Side-chain recognition between a nanobody and a Bet v I family protein from Aquilegia coerulea

A phenylalanine on a long helix is the landmark of the site studied here, on a Bet v I/major latex protein domain-containing protein from Aquilegia coerulea. The same helix carries acidic, small polar and hydrophobic side chains, and strands and loops lie alongside it. The binder was a nanobody of 122 residues. All structures and effects on binding described here came from a model that predicts complexes and rates their interfaces, and none was measured.

Target sequence: MAEQQKWHGKLSAKLTSSTVDQIWPLLADFCNVHKWVPTVECEHVQGSPDPGQPGCIRHIFGPPEEDNTERPAMSIYERLLTIDPVERCLIYEVTKSNMGFKTYVATVKVLRGDNDNPNGCVIDWSYVCDPIKCWKSEDLFSMISAILDSMTKTMGEATKR

Starting nanobody: QVQLVESGGGSVQPGGSLRLSCVVSGYTDDNPTVGWFRQVPGKGLEWVSGISRKFGSTYYADSVKGRFTISQDNAKNTVYLQMNSLKPEDTAMYYCAAHEFDLAKFELYEYWGKGTQVTVSS

Here is the predicted structure of the unmutated complex.
């Protein structure tokens, strides 16, 4: 039986020169994630709650190029479930996609740096999901790792003094 | 071109230990994930463990949690799999693989080593 085969992942990315107060607002701007992952587009879904409020939905899609295939561009809809500016934590889920997601819930937190990283912060990204058809768990881990790498690079450059 | 070379396989008695090494060269991205997979003849490929090179985050298949430890030494471009408390069912060809996800093309690229044999038997 495969009922216990949920996939779990957690990645922690250290930023050495950007504080929690600099990074959290960028992540909290839920419907503008394309600023930090510039290879995709992102739009607020009309009819969902206002951007940044629980229940709002972002549509992430692209890349817009047709160089690779006759296949449609990636398309994924994500609903903000909770957002807590005191704990600097948000939780979101995938509600619709052309990538085979059934369930996917992610928790993204921004944590203060410790003694080894006093001028920085850490982004913790964890997720739980059902297996995605035709994927391995490593494929999802690798995709999330690439996304987090893009975010830390672009946010770090944008918040450097 | 990314190339992966495994070593450290061999024969060991049940309960024994082995350490596999995977030397990664020719990488084009500084944040690939590197994983260990295994294959028993007549069975499909089974994922064992993975590590994010940049972030150091690790994860494991349930069948090896607590017995296997994945680690890396980035100065040597090497990923290790420490295998303790080995069982006969761990007998397999072990492969290391690197995965790079290209966000610009939204594509996954896989690179595979040739494998190293692990045999656990009396």
């Amino acid at each position: 039986m495969a009922e216990q085969q949920k996939w779990h992942g957690k990645l922690s990315a250290k930023l050495t020169s950007s504080t929690v107060d600099q990074i959290w607002p960028l992540l909290a701007d839920f419907c503008n994630v394309h600023k930090w992952v510039p290879t995709v587009e992102c739009e607020h879904v009309q009819g969902s709650p206002d951007p940044g409020q629980p229940g709002c939905i972002r549509h992430i899609f692209g890349p817009p190029e047709e160089d690779n295939t006759e296949r449609p561009a990636m398309s994924i809809y994500e609903r903000l479930l909770t957002i807590d500016p005191v704990e600097r934590c948000l939780i979101y889920e995938v509600t619709k996609s052309n990538m085979g997601f059934k369930t996917y819930v992610a928790t993204v937190k921004v944590l203060r740096g410790d003694n080894d990283n006093p001028n920085g912060c850490v982004i913790d990204w964890s997720y739980v999901c059902d297996p995605i058809k035709c994927w391995k768990s490593e494929d999802l881990f690798s995709m999330i790792s690439a996304i987090l790498d893009s975010m830390t690079k672009t946010m770090g450059e944008a918040t450097k003094r | 071109q990314v190339q992966l070379v495994e070593s450290g396989g061999g024969s060991v008695q049940p309960g024994g230990s082995l350490r596999l090494s995977c030397v990664v060269s020719g990488y084009t991205d500084d944040n690939p994930t590197v994983g260990w997979f295994r294959q028993v003849p007549g069975k499909g490929l089974e994922w064992v463990s993975g590590i994010s090179r940049k972030f150091g985050s690790t994860y494991y298949a349930d069948s090896v949690k607590g017995r296997f430890t994945i680690s890396q030494d980035n100065a040597k471009n090497t990923v290790y799999l420490q295998m303790n408390s080995l069982k006969p069912e761990d007998t397999a060809m072990y492969y290391c693989a690197a995965h790079e996800f290209d966000l610009a093309k939204f594509e996954l690229y896989e690179y595979w080593g040739k494998g190293t044999q692990v045999t656990v038997s009396s």

Residues are numbered sequentially along each chain, without an antibody numbering scheme. In the starting model, the nanobody's T33, S52 and Y59 surrounded the landmark, target F141, while CDR3 reached target M143, A146 and I147. Each design was made from the baseline, the best nanobody up to that point, and compared with it. All substitutions were in the nanobody.

The first design, S52→K + A104→S, was strongly disfavored by the calculation. In CDR2, S52 had rested against target F141, whereas A104 in CDR3 only grazed target T39. The model could not place the variant reliably, so its contacts are unknown. A long, charged lysine may fit poorly where a serine lay beside an aromatic ring, but the two substitutions were not separated.

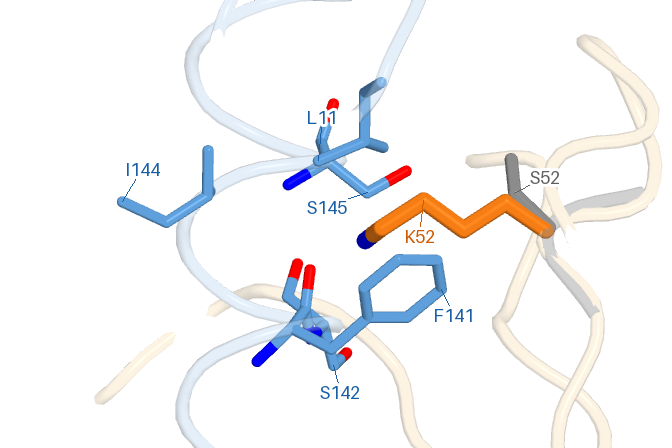
S52→K, laid onto the earlier pose near target L11, F141 and S145, with the old side chain in gray, the new one in orange and target residues in blue. Throughout, dashed lines are the polar contacts of just the one model drawn; the text goes by what most predictions agree on, which may be fewer bonds.

The calculation also disfavored E110→D. This CDR3 glutamate had formed a salt bridge with target K136 while lying near the like charge of target D139. No dependable pose emerged with aspartate. It has the same charge on a chain one carbon shorter, and may have been unable to reach the lysine while staying clear of the acid.

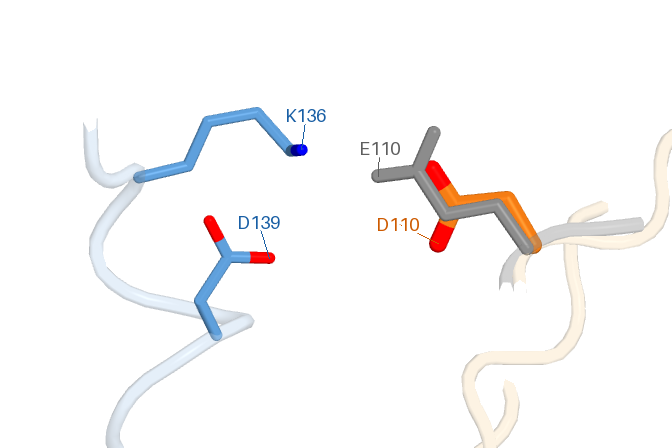
E110→D beside target K136 and D139.

T33→V + F55→Q was favored and became the baseline. In CDR1, valine kept the threonine's packing on target F141 and S142 but gave up its hydrogen bond to target E138. In CDR2, F55 had lain against target A13, S145, L148 and D149. Glutamine packed on target S12, A13 and S145, and hydrogen-bonded to both the side chain and backbone of S145, which a phenyl ring cannot do. Elsewhere, the nanobody's H99 and F101 gained hydrogen bonds involving backbone atoms with target S142, and its D30 lost both a salt bridge with target K153 and an unfavorable approach to target D149. The amide seemed well suited to its partly polar surroundings, although this comparison alone could not apportion the gain.

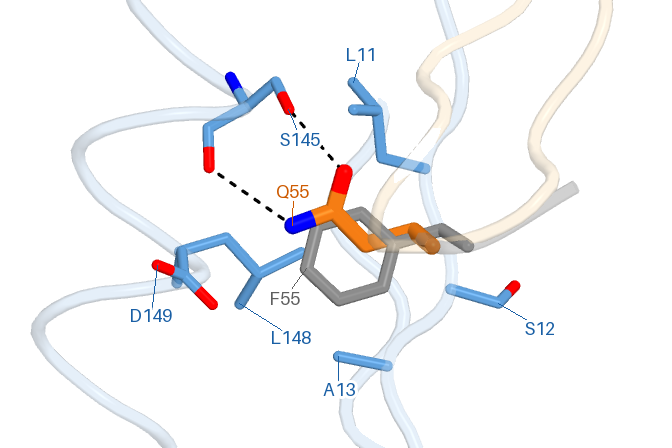
F55→Q among target S12, A13, S145, L148 and D149.

With H99→K, the calculation turned sharply against the design. The CDR3 histidine had packed on target E138 and shared a backbone hydrogen bond with target S142. Lysine might seem a natural partner for the nearby acids, yet the model settled on no credible complex. The flat, compact ring probably provided a fit that a flexible cation could not reproduce.

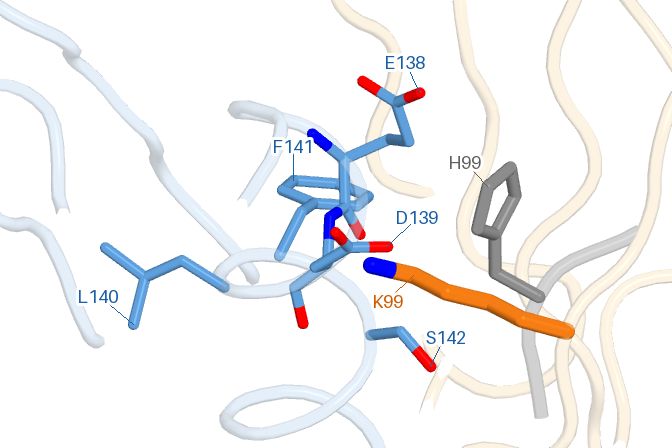
H99→K, laid onto the earlier pose near target E138, D139 and S142.

K105→R was heavily disfavored as well. This CDR3 lysine had made no persistent contact with the target, and the arginine variant had no trustworthy pose. The contacts do not explain why so conservative a substitution cost so much.

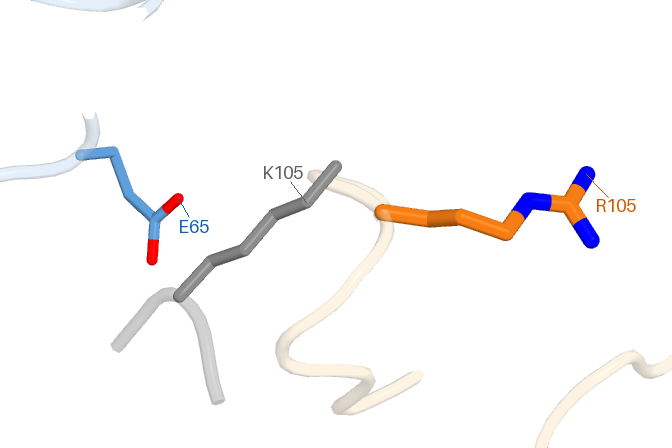
K105→R, laid onto the earlier pose near target E65.

The CDR2 pair S52→I + S57→V was disfavored by a wide margin. S52 had touched target F141, and S57 had packed on target L11 and hydrogen-bonded to the backbone of target S12. The variant could not be positioned with confidence. Both replacements add branched bulk and remove a hydroxyl, so crowding, the loss of a polar contact with the strand, or both could have been responsible.

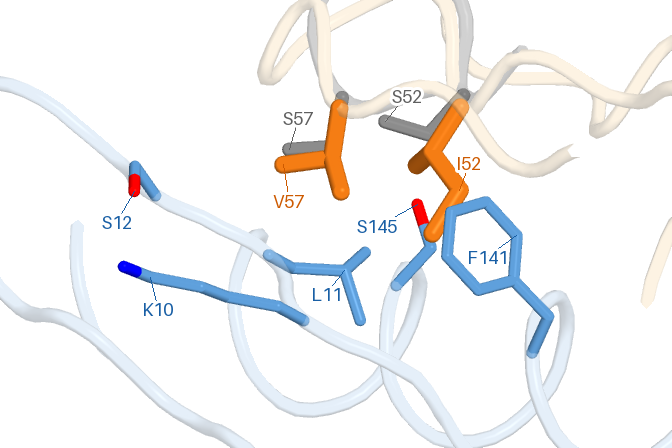
S52→I + S57→V, laid onto the earlier pose near target L11, S12, F141 and S145.

The calculation favored F106→W, which was carried forward. The CDR3 phenylalanine had sat against target M74, M99 and M143. Tryptophan kept these partners and also reached target V40. Methionine side chains are flexible and pack well around aromatic rings, and this hydrophobic patch apparently had room that the larger indole could fill.

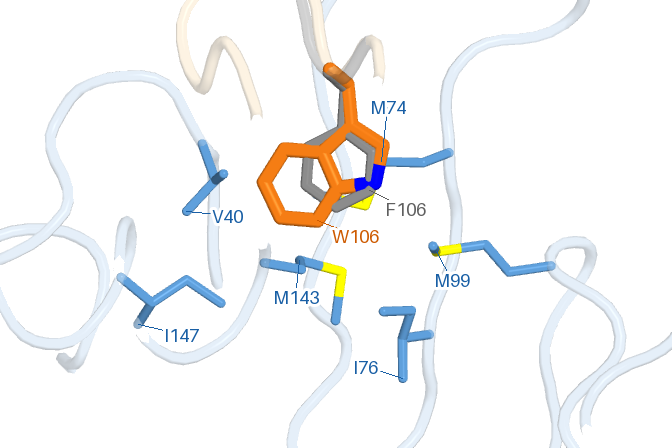
F106→W among target V40, M74, M99, M143 and I147.

K54→R + E107→I was disfavored relative to this new baseline. In CDR2, arginine reproduced the lysine's contacts, packing and forming a salt bridge with target D149 while remaining near the like charge of target K153. In CDR3, E107 had formed a salt bridge with target R71, close to the acidic target E65. Isoleucine removed that repulsion but could only pack against R71, and the nanobody's Q55 also lost its packing on target S145. The missing salt bridge is a plausible cause, though neither substitution was examined alone.

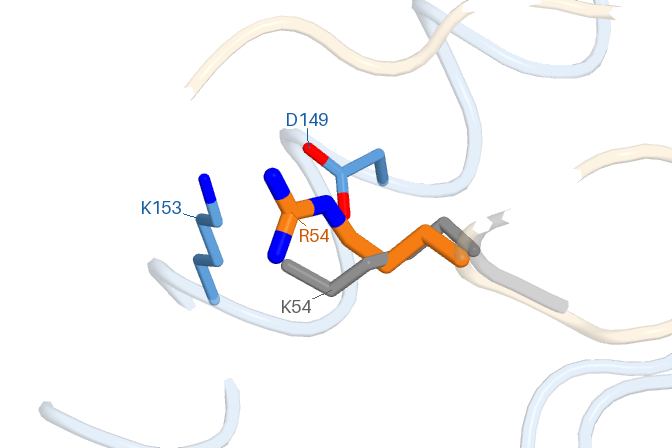
K54→R beside target D149 and K153.

F101→W was favored by the calculation and joined the baseline. The phenylalanine at this CDR3 position had been packing on target M143. Tryptophan extended the contact to target W135 and S142, and made hydrogen bonds to target S142 and the backbone of target D139. The nanobody's F37 and H99 also gained packing on target K136, and its W106 on target I147. An indole offers both a broad face and an NH donor, which probably suited a spot where hydrophobic side chains adjoin polar groups.

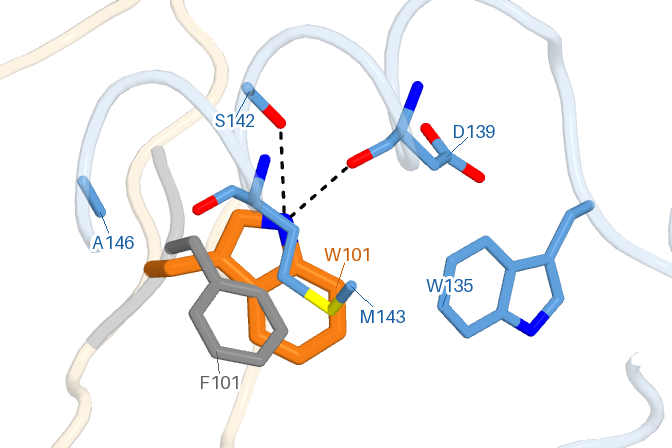
F101→W near target W135, D139, S142 and M143.

V33→F proved strongly disfavored. Phenylalanine touched target F141 and S142 just as valine had, but the contacts around it changed. The nanobody's N31 lost its hydrogen bonds to target S145, and its S52 lost contact with target F141. New hydrogen bonds from nanobody S52 to target S145 and from nanobody Q55 to target D149, along with packing of nanobody A104 on target T39, did not compensate. The ring was probably too large and displaced its neighbors along the helix.

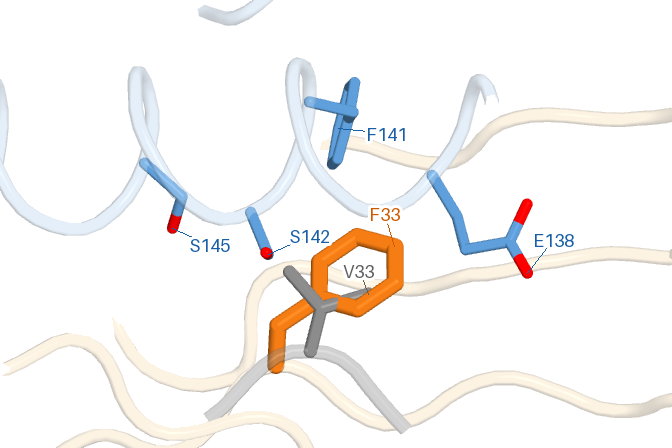
V33→F near target E138, F141, S142 and S145.

The calculation weighed heavily against L103→P. This CDR3 leucine had packed on target A146 and I147 and was held to target T39 by a backbone hydrogen bond. No reliable pose was found for the variant. Proline has less reach than leucine, lacks a backbone NH and restricts the shape of a loop, so it could have disturbed either interaction.

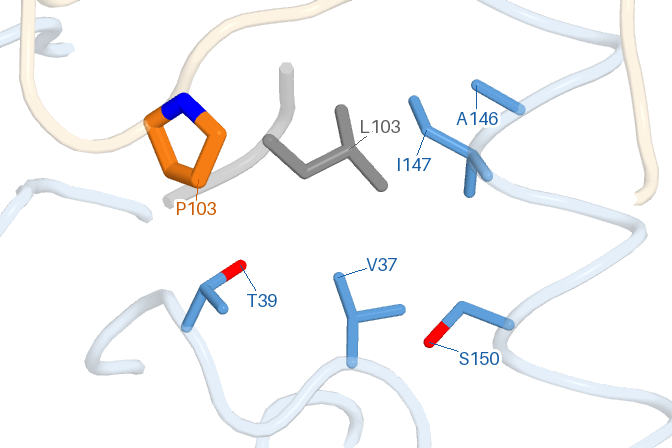
L103→P, laid onto the earlier pose near target T39, A146 and I147.

D29→E was neither favored nor disfavored, and the baseline retained aspartate. D29 in CDR1 had only brushed target K153, and glutamate found no lasting partner. The nanobody's E107 gained packing on target R71, while its N31 lost a hydrogen bond to the backbone of target S145. Position 29 appeared too peripheral for the length of its acid to matter.

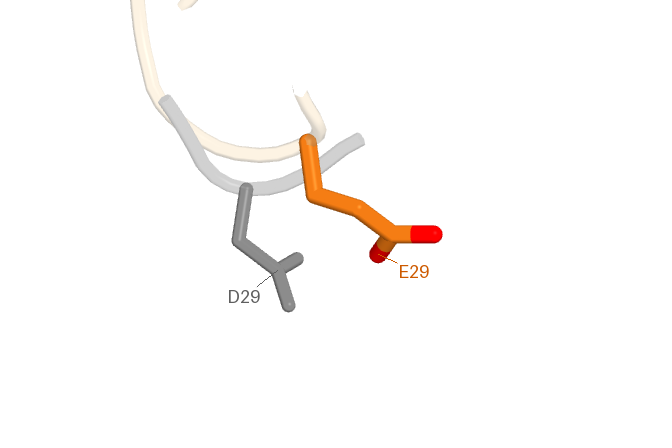
D29→E, with no target residue near enough to be drawn.

L103→V was strongly disfavored. Valine preserved the backbone hydrogen bond to target T39 and the packing on target A146, but no longer reached target I147. The nanobody's W101 picked up contact with target A146, and its H99 lost contact with target K136. Since the hydrogen bond survived, the result suggested that leucine's reach to I147 mattered in its own right.

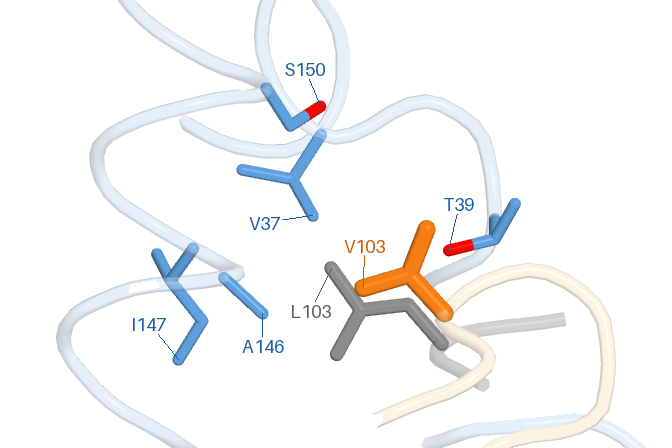
L103→V near target T39, A146 and I147.

The calculation was likewise firmly against W106→I. The indole had spanned target V40, M74, M99, M143 and I147, and with isoleucine the model gave no convincing arrangement of the two proteins. Hydrophobic character alone was evidently insufficient. The preference for tryptophan over both phenylalanine and isoleucine pointed to a need for broad, flat surface.

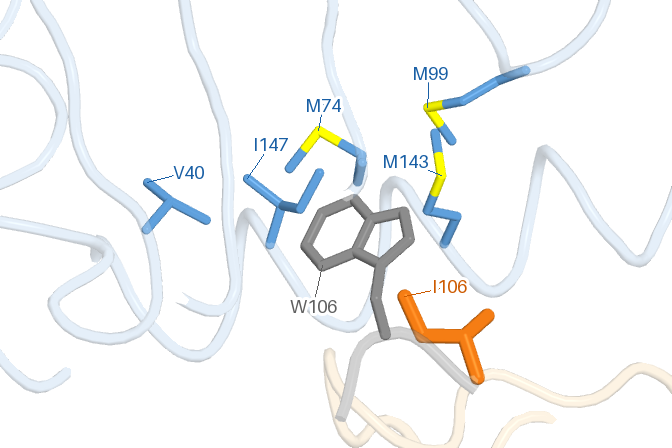
W106→I, laid onto the earlier pose among target V40, M74, M99, M143 and I147.

L103→Y, too, was markedly disfavored. The variant could not be placed securely, so the fate of leucine's contacts with target T39, A146 and I147 is unknown. Tyrosine is longer, more rigid and polar at its tip. Taken with proline and valine, it suggested a space closely matched to leucine, with little tolerance for smaller or larger side chains.

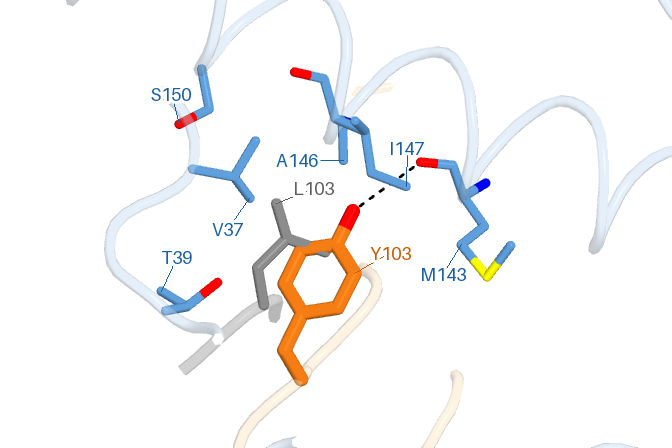
L103→Y near target T39, M143, A146 and I147.

S52→F + L103→D was disfavored to a large degree. The pair replaced the small residue against target F141 with a bulky ring, and the leucine against target A146 and I147 with a charge. The model yielded no pose that could be interpreted. Aspartate on a hydrophobic surface could by itself account for the result. Position 52 had been changed only alongside other substitutions, so its preference for serine remained unproven.

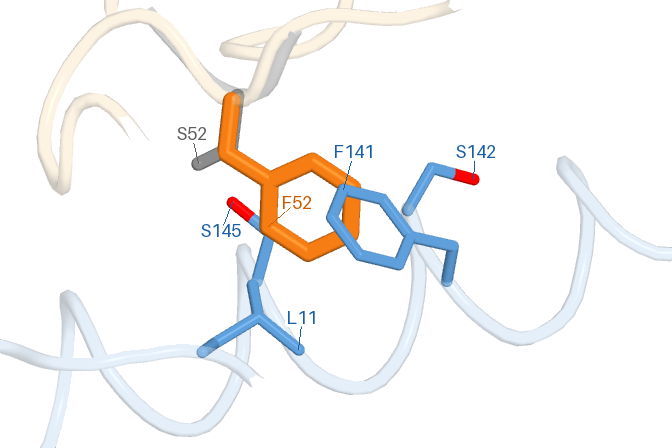
S52→F, laid onto the earlier pose near target L11, F141, S142 and S145.

The calculation disfavored Q55→H. Glutamine had packed on target S12, A13, S145 and L148 and hydrogen-bonded to S145. Histidine kept only A13 of these, and instead packed on target D149 and hydrogen-bonded to its backbone. The nanobody's N31 lost its hydrogen bonds to target S145 and its packing on target D149. Among the nanobody's other residues, S52 gained a hydrogen bond to target S145, K54 a salt bridge with target D149 and A104 packing on target T39, but these did not offset the losses. A flexible amide seemed better able than a ring to engage the serine.

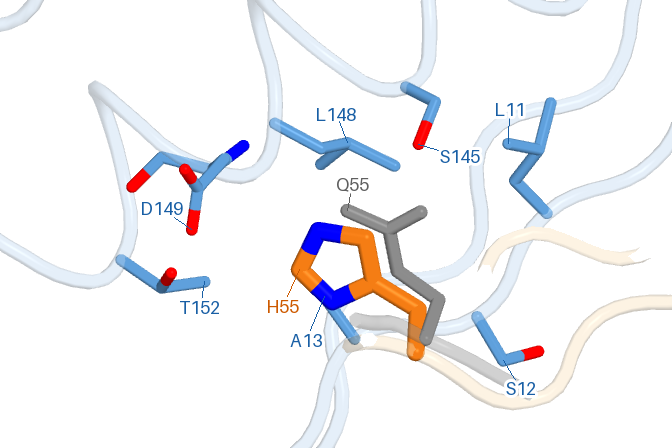
Q55→H near target A13, S145, L148 and D149.

The reversion V33→T left the calculation essentially indifferent, and valine stayed in the baseline. Threonine packed on target F141 and S142 as valine had, without recovering its original hydrogen bond to target E138, and the nanobody's H99 lost its packing on target K136. The two side chains are nearly the same shape, so size appeared to matter more than polarity here. This also implied that F55→Q had supplied most of the earlier joint gain, although the reversion was made in a later background.

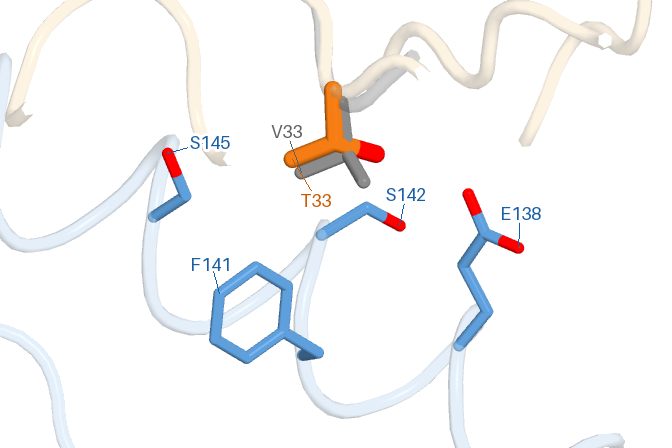
V33→T near target E138, F141, S142 and S145.

The best design overall therefore carried T33→V + F55→Q + F101→W + F106→W. The calculation strongly favored it over the starting nanobody, although the predicted interface was only moderately confident.

Final nanobody: QVQLVESGGGSVQPGGSLRLSCVVSGYTDDNPVVGWFRQVPGKGLEWVSGISRKQGSTYYADSVKGRFTISQDNAKNTVYLQMNSLKPEDTAMYYCAAHEWDLAKWELYEYWGKGTQVTVSS

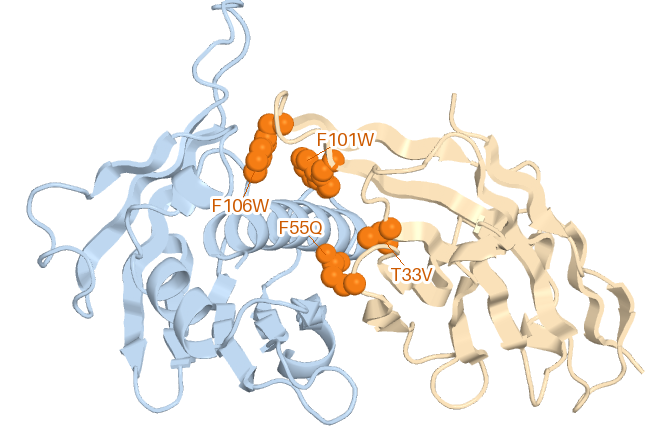
The final complex, with the target in pale blue, the nanobody in pale orange and the side chains that differ from the start as orange spheres.

For this target, the predictions favored an interface carried by large hydrophobic side chains in the nanobody's CDR3, each fitted to its own spot. Tryptophan at 106 covered the patch of target V40, M74, M99, M143 and I147. Tryptophan at 101 combined packing with hydrogen bonding around target W135, D139 and S142, and leucine at 103 spanned target A146 and I147. Near target F141, the predictions favored small residues in the nanobody: valine or threonine at 33 and, less certainly, serine at 52. Polar contacts completed the site, with nanobody Q55 and N31 engaging target S145, H99 lying against target E138, and E110 paired with target K136. Nanobody E107, opposite target R71, and S57, on the strand, were probably also worth keeping.

The predictions argued against a bulky ring at nanobody position 33, histidine in place of glutamine at 55, any of the tested replacements for leucine at 103, and a smaller side chain at 106. Matching charges was not enough, since lysine at 99, arginine at 105 and aspartate at 110 were all disfavored. Added size improved predicted binding where the new side chain reached more of the target while its neighbors kept their contacts.